Student: The target is a DUF371 domain-containing protein from unclassified Candidatus Bathyarchaeota: MGCEDVLWVYGHPNIRATHHSTIEFTKDPFCTLRGNCILGVKASKSVADLNEELKAEIRKGRKVWVRISCGGFTDELYGFGSRKLELKDPRSMVIRKSGFIDSRTLLINANKSAKDIDRKLVQKMMDPRSRALVEIYV

The starting design is an 80-residue minibinder: PREVVEKYIEYLEEPQEFESEENGIYYASDPNGYSFEQAGLDELLDEIDELVEEMLKAGDYSVETFKEKLIEIGKKYLAQ

Computed backbone of the complex, before any changes:
Amino acid sequence: MGCEDVLWVYGHPNIRATHHSTIEFTKDPFCTLRGNCILGVKASKSVADLNEELKAEIRKGRKVWVRISCGGFTDELYGFGSRKLELKDPRSMVIRKSGFIDSRTLLINANKSAKDIDRKLVQKMMDPRSRALVEIYV
Amino acid sequence: PREVVEKYIEYLEEPQEFESEENGIYYASDPNGYSFEQAGLDELLDEIDELVEEMLKAGDYSVETFKEKLIEIGKKYLAQ
């Protein structure tokens, strides 16, 4: 259905996913230890690249689910869209526990941040050969 | 980099609404991350992240007190 999209992300040795309020997926091929919100690199899509039907539902303020799967491990979270979301950043997407919105923001008021992601999934994402599927759906 | 800190202080000084005190801590701290990283303000970002961890761990936090401390950090940087 058009109310969903998927993207691939890859692991990186510096992924720690310890940030207290956000999760980020980025097209950048690198991650430094300071990038503690990053859960995946080399993303196949940024927030701008999501299909337009899904973007329209997100802008309506819908509850949106995100499922992340890698190497037999799966985690799931939700957040909310907003009419204020631009969904235009060409490099990344950010899920936030807060209501703060910038050009990278995909979802606000999420129930999980990077530190809340299953540590076994995060450990898989420390391997640059790992590939995770990220499913975004209403 | 000085302009980024000035804008952050302006953000913190504006009235804000939030669903809980914890959410307010995140709402106050979230705007600095990306812009500070882009401006090369890594040490300020570390100081702010440490403050957030302390406030959340203590469990005795006020968003207004947190914002005051963030503004103080920013003003100290600008005084250099």

How does it sit?

Tutor: Mainly through its second and third helices, against target loops. On helix 2, Asp30 hydrogen-bonds to target Ser21 and Ser98 and forms a salt bridge with target Arg96, while Tyr26, Tyr27 and Pro31 cover the neighboring surface, including target Phe100. On helix 3, Asp42 and Asp46 pair with target Arg34. All structures and binding changes here are computed, not measured.

Student: The first trial is Pro31→Ala/Ala39→Leu/Glu53→Asp. Pro31 rests on target Phe100, Ala39 has no stable contact, and Glu53 grazes target His20. Gain or loss?

Tutor: A predicted loss. The variant has no reliable placement on the target, so the contacts cannot show which substitution is responsible.

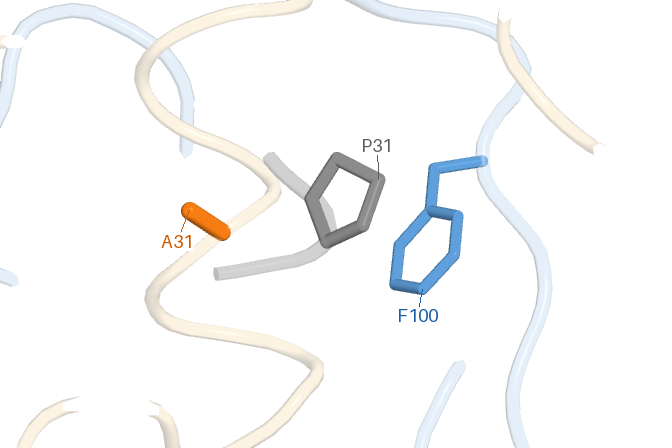
Pro31→Ala beside target Phe100, with the old side chain gray, the new orange and the target blue. The close-ups each come from a single predicted structure, whose polar contacts are dashed; a bond that most other predictions lack is treated as absent in the text.

Student: Should I prioritize Asn23→Ile/Gly33→Glu/Phe66→Leu? Only Asn23 has a steady contact, a hydrogen bond to the backbone of target Lys97.

Tutor: No, predicted binding falls, and the docking is uncertain. Isoleucine's side chain cannot make that bond, which may contribute.

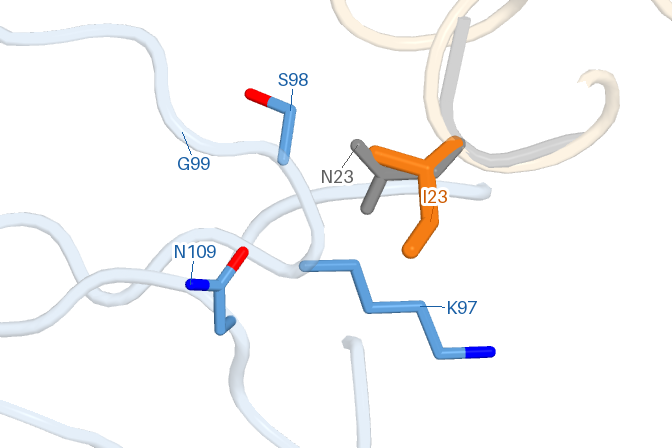
Asn23→Ile overlaid on the parent pose, near target Lys97 and Ser98.

Student: Would Pro31→Ala/Gly74→Met/Ala79→Glu outcompete the parent sequence? Pro31 meets target Phe100; the others lie on helix 4, off the interface.

Tutor: Yes, it is predicted to, and it becomes the parent sequence. Ala31 still meets target Phe100, and the others make no stable contact. Replacing proline and glycine may steady the helices, but Ala31 also appeared in a loss, so credit stays shared.

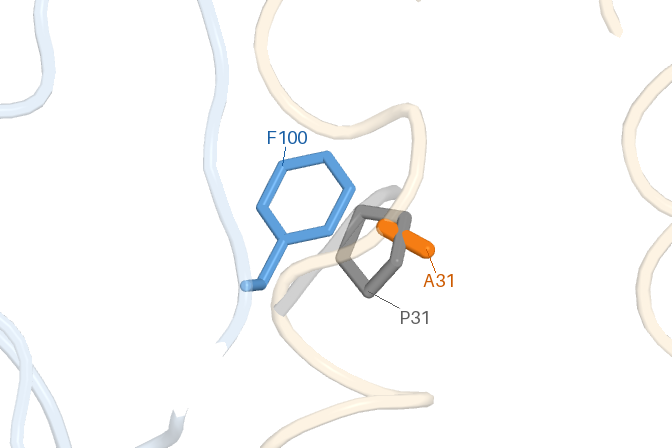
Pro31→Ala beside target Phe100.

Student: Does Glu43→Ile/Asp49→Tyr/Glu53→Asn favor binding? On helix 3, Asp49 now hydrogen-bonds to target His19 and Asn36 and lies against target His20. Glu43 brushes target Arg34, and Glu53 target His20.

Tutor: It strongly disfavors predicted binding, leaving no dependable pose. Three acids disappear, and tyrosine may be too bulky for Asp49's polar niche.

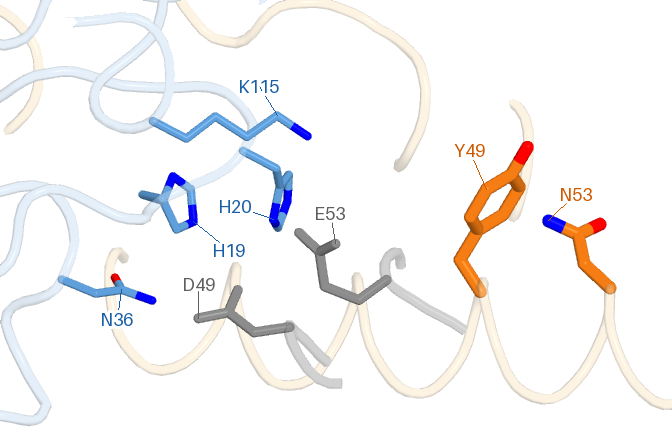
Asp49→Tyr/Glu53→Asn overlaid on the parent pose, near target His19, His20 and Asn36.

Student: Does Asn23→Ser/Asp30→Leu/Glu53→Asn bind more or less avidly? Asn23 and Glu53 only skim the target, while Asp30 bonds to target Ser21, Ser98 and Arg96.

Tutor: Far less avidly, by prediction, with no clear placement. Leucine offers those polar partners neither charge nor hydrogen bonds, making it the likeliest cause.

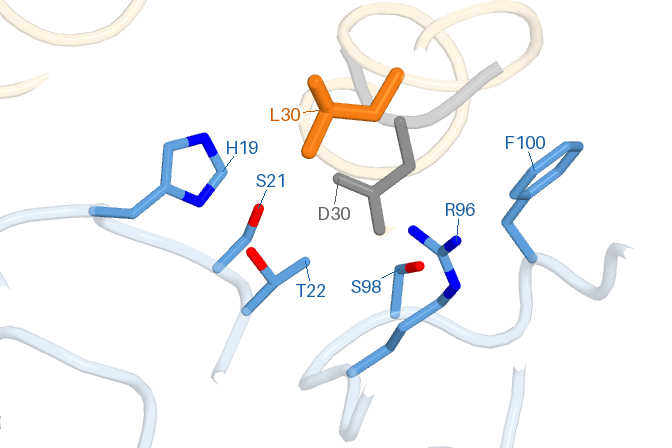
Asp30→Leu overlaid on the parent pose, among target Ser21, Arg96 and Ser98.

Student: How would Asp30→Ser/Glu37→Gln/Asp49→Glu change engagement? Asp30 and Asp49 hold those same polar contacts. Glu37, on helix 2, pairs with target Arg104 but sits near the like-charged target Glu24.

Tutor: Modelled engagement weakens sharply, and the pose is unresolved. Serine and glutamine can hydrogen-bond, but neither can form a salt bridge with arginine, which may be what matters.

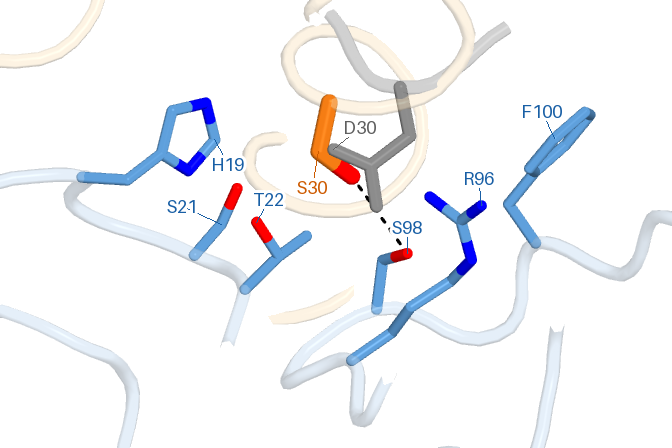
Asp30→Ser among target Ser21, Arg96 and Ser98.

Student: Is Asp30→Asn/Ala31→Met/Glu37→Asp a gain or a loss? The acids pair with target Arg96 and Arg104, and Ala31 touches target Phe100.

Tutor: A large predicted loss, without a trustworthy pose. Asparagine keeps aspartate's shape but not its charge. Methionine might also crowd target Phe100, and Asp37 has less reach.

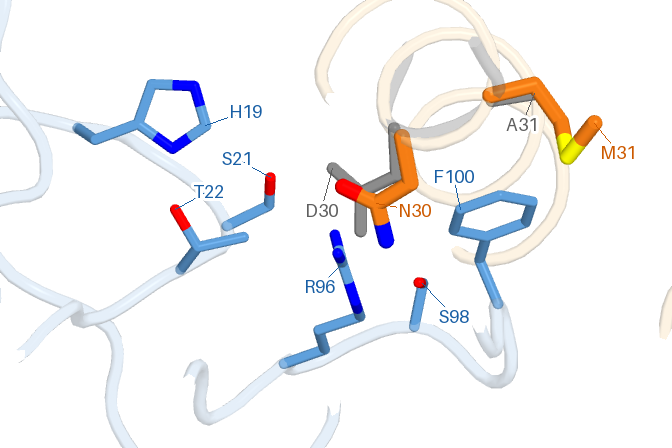
Asp30→Asn/Ala31→Met overlaid on the parent pose, near target Arg96 and Phe100.

Student: Is Tyr27→Glu/Glu37→Asp/Glu53→Gly worth prioritizing? Tyr27 covers target Gly99 and Phe100, Glu37 pairs with target Arg104, and Glu53 grazes target His20.

Tutor: No, expected binding drops steeply, and no placement is convincing. A charge probably suits that surface less than an aromatic ring does, and glycine may loosen helix 3.

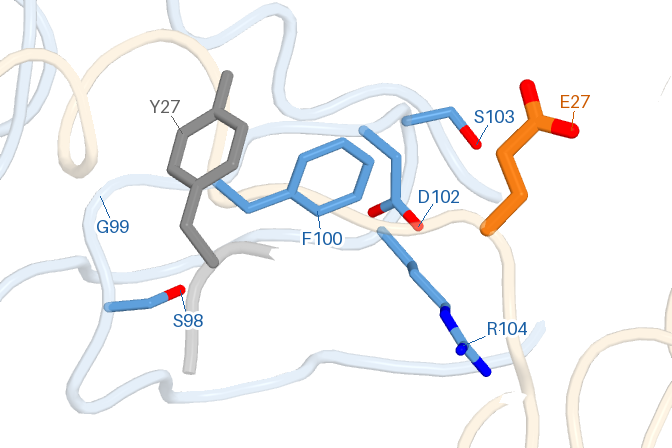
Tyr27→Glu overlaid on the parent pose, near target Gly99 and Phe100.

Student: Would Asp46→Gln/Asp49→Glu/Glu53→Leu beat the parent sequence? Asp46 pairs with target Arg34, Asp49 bonds to target His19 and Asn36, and Glu53 brushes target His20.

Tutor: No, it is predicted to lose badly, with the docking in doubt. Glutamine cannot keep the salt bridge, and a longer acid at 49 may overshoot its partners.

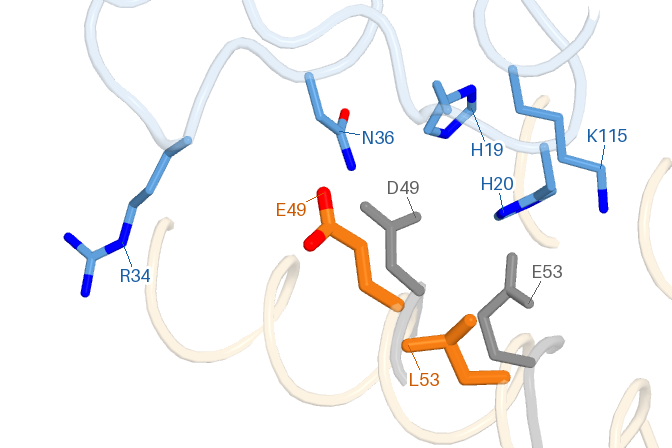
Asp49→Glu/Glu53→Leu overlaid on the parent pose, near target His19, His20 and Asn36.

Student: Does Pro1→Asn/Tyr8→Met/Gly33→Glu favor or disfavor binding? The first two have no stable target contact, and Gly33, on helix 2, just reaches target Arg104.

Tutor: It strongly favors predicted binding and becomes the parent sequence. Glu33 hydrogen-bonds to target His19, while Asn1 and Met8 stay off the interface. Binder Tyr34 shifts from target Arg104 to Phe100 and Asp102, and binder Asp49 stops leaning on target His20. The new bond is a plausible reason, though Glu33 lost earlier with different companions.

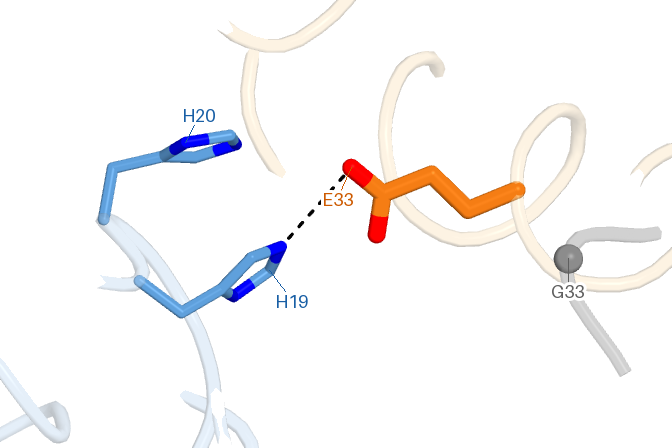
Gly33→Glu beside target His19 and His20.

Student: Would Asp30→Ser/Ala31→Ser/Tyr34→Leu bind more avidly or less? All three touch target Phe100, and Asp30 also pairs with target Arg96.

Tutor: Much less avidly in the prediction, with no settled pose. Losing both the charge and an aromatic ring probably undermines this patch.

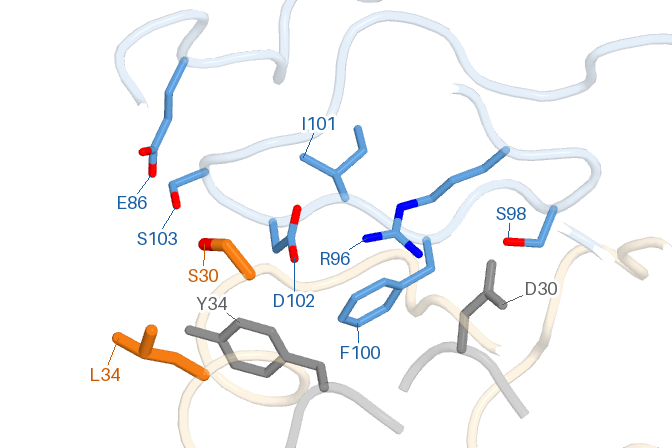
Asp30→Ser/Tyr34→Leu overlaid on the parent pose, near target Arg96, Phe100 and Asp102.

Student: What does Asn23→Asp/Asp30→Met/Asp49→Thr do to engagement? These residues bond to the target's Lys97 backbone, its Ser21, Ser98 and Arg96, and its Asn36, respectively.

Tutor: It greatly weakens computed engagement, and placement is uncertain. Three polar sites change together, but a neutral residue at 30 is a recurring suspect.

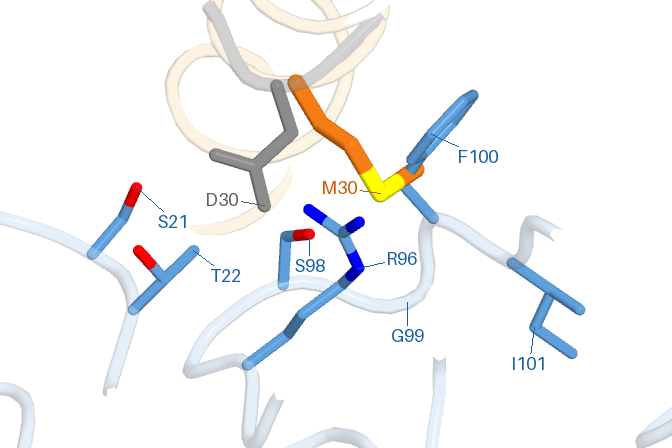
Asp30→Met overlaid on the parent pose, among target Ser21, Arg96 and Ser98.

Student: Gain or loss for Ala31→Leu/Glu33→Asp/Glu37→Met? The old residues meet target Phe100, His19 and Arg104, in that order.

Tutor: A heavy predicted loss, with no reliable pose. Leucine may be too large, aspartate may fall short of target His19, and methionine cannot form a salt bridge.

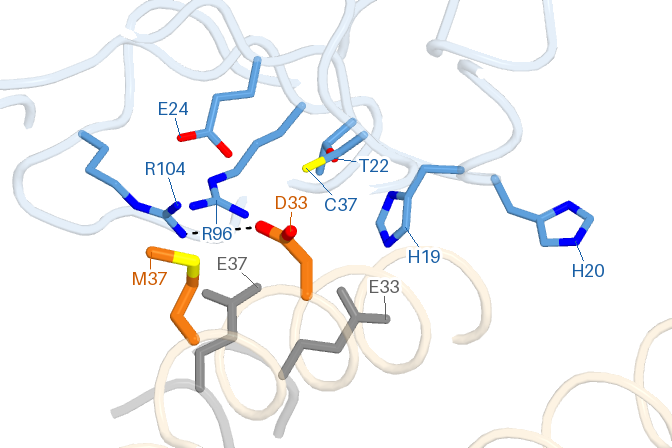
Glu33→Asp/Glu37→Met near target His19 and Arg104.

Student: Should Tyr27→Met/Glu33→Val/Leu56→Ile be a priority? Tyr27 covers target Ser98, Gly99 and Phe100, Glu33 bonds to target His19, and Leu56 skims target Lys115.

Tutor: No, predicted binding falls a long way. Met27 keeps target Gly99 and Phe100 but loses Ser98, Val33 has no stable contact, and Ile56 grazes target His20. The missing hydrogen bond and reduced coverage could both contribute.

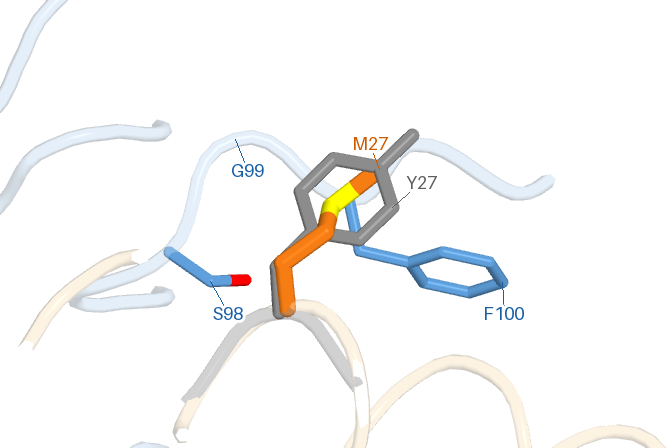
Tyr27→Met against target Ser98, Gly99 and Phe100.

Student: Could Tyr26→Asn/Asp46→Glu/Val52→Ser outcompete the parent sequence? Tyr26 spans target His20, Ser21, Lys97 and Ser98, Asp46 pairs with target Arg34, and Val52 rests on target His20.

Tutor: No, it is expected to lose by a wide margin. Asn26 reaches only the serines, Glu46 loses the salt bridge, and Ser52 still touches target His20. A new salt bridge from binder Glu22 to target Lys97 apparently cannot compensate. Keeping a charge does not guarantee keeping its partner.

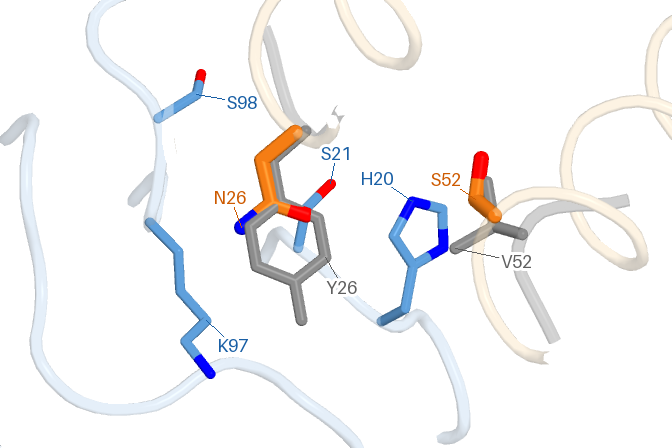
Tyr26→Asn/Val52→Ser near target His20, Ser21, Lys97 and Ser98.

Student: Is Asp30→Ala/Ala31→Ile/Glu33→Leu favorable? Asp30 bonds to target Arg96 and the serines, Ala31 touches target Phe100, and Glu33 bonds to target His19.

Tutor: It is predicted to be very unfavorable, and the docking is unresolved. Nonpolar side chains probably leave those polar groups unsatisfied.

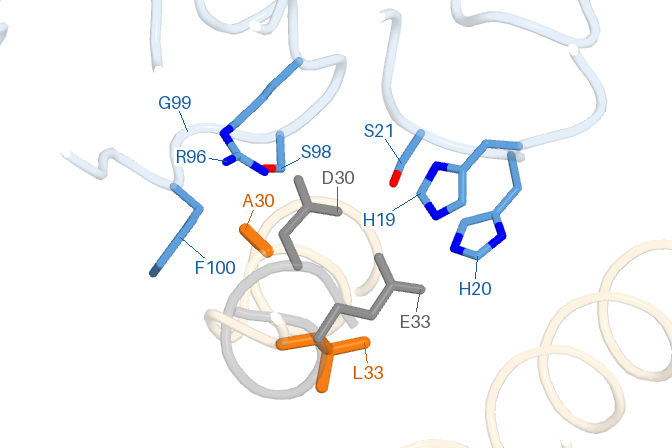
Asp30→Ala/Glu33→Leu overlaid on the parent pose, near target His19, Ser21 and Arg96.

Student: More or less avid with Asp30→Glu/Glu37→Gln/Val52→Leu? The old residues engage target Arg96 and the serines, target Arg104, and target His20, respectively.

Tutor: Less avid by prediction, though the drop is milder than with neutral residues at 30. Glu30 keeps the salt bridge and hydrogen bonds, which suggests the charge matters. Gln37 and Leu52 only graze their partners, and binder Asp49 loses target Asn36, although binder Glu53 gains a hydrogen bond to target His20.

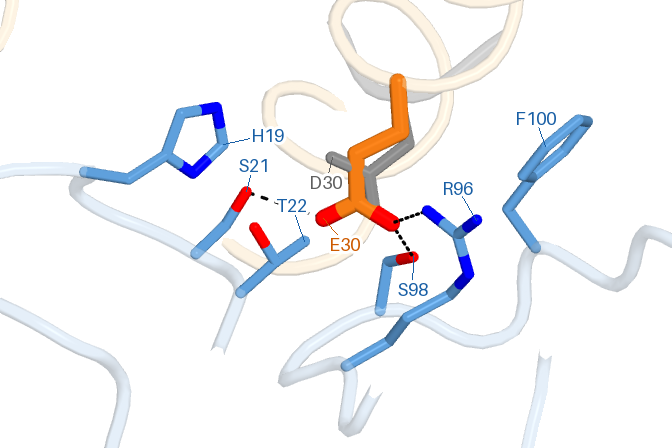
Asp30→Glu among target Ser21, Arg96 and Ser98.

Student: How does Ala28→Ile/Asn32→Leu/Glu53→Asp affect engagement? None of these currently has a steady target contact.

Tutor: It strengthens predicted engagement and becomes the parent sequence. Asp53 settles against target His20, while Ile28 and Leu32 stay off the target and might stabilize helix 2. Asp53 also featured in the first loss, so it cannot take sole credit.

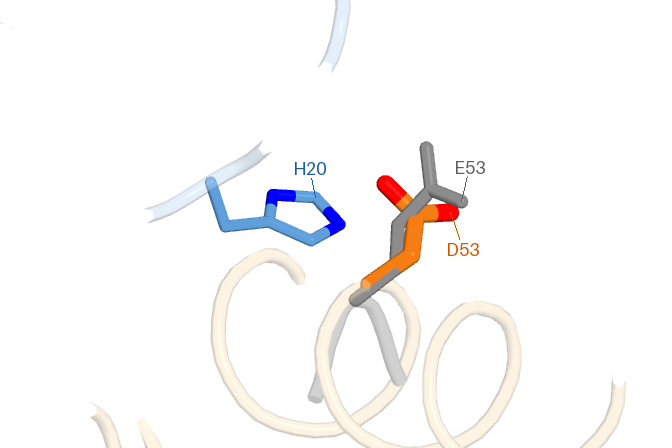
Glu53→Asp beside target His20.

Student: Is Tyr26→Phe/Ala31→Glu/Glu33→Ala a gain or a loss? Tyr26 spans target His20, Ser21, Lys97 and Ser98, Ala31 touches target Phe100, and Glu33 bonds to target His19.

Tutor: A large predicted loss. Phe26 loses target Ser98, Glu31 puts a charge against target Phe100, and Ala33 gives up the hydrogen bond. Any of these could contribute.

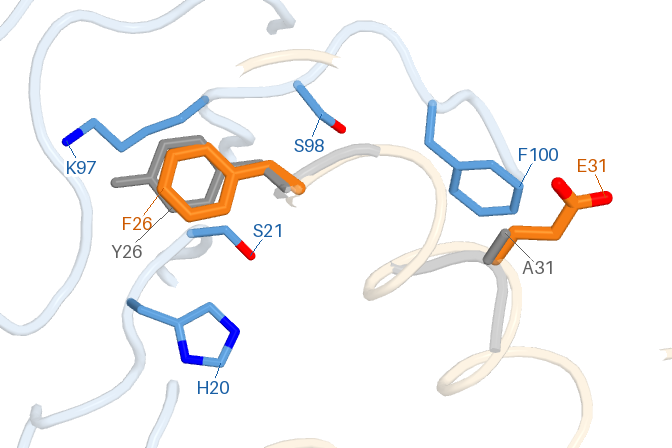
Tyr26→Phe/Ala31→Glu near target His20, Ser98 and Phe100.

Student: Which design is best overall?

Tutor: The one carrying Pro31→Ala/Gly74→Met/Ala79→Glu, Pro1→Asn/Tyr8→Met/Gly33→Glu and Ala28→Ile/Asn32→Leu/Glu53→Asp. Its interface is confidently modelled, and it is predicted to bind far better than the start: NREVVEKMIEYLEEPQEFESEENGIYYISDALEYSFEQAGLDELLDEIDELVDEMLKAGDYSVETFKEKLIEIMKKYLEQ

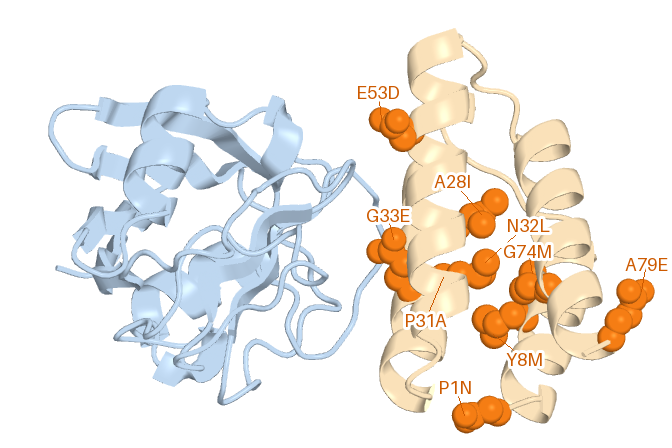
The final complex, with the target pale blue, the binder pale orange and side chains that differ from the start as orange spheres.

Student: What does this target want from a binder?

Tutor: The predictions favor an acid at 30, with aspartate in the best design, facing target Arg96, Ser21 and Ser98. Around it, they favor tyrosines at 26, 27 and 34 and a small alanine at 31, covering target His20 and the loop around target Phe100. Glutamates at 33 and 37 reach target His19 and Arg104. On helix 3, they favor aspartates at 42 and 46 for target Arg34 and at 49 for target Asn36, with Val52, Asp53 and Leu56 against target His20.

They argue against neutralizing position 30, replacing the tyrosines, enlarging position 31, or assuming that aspartate and glutamate are interchangeable. Every trial combines substitutions, so each preference remains an inference.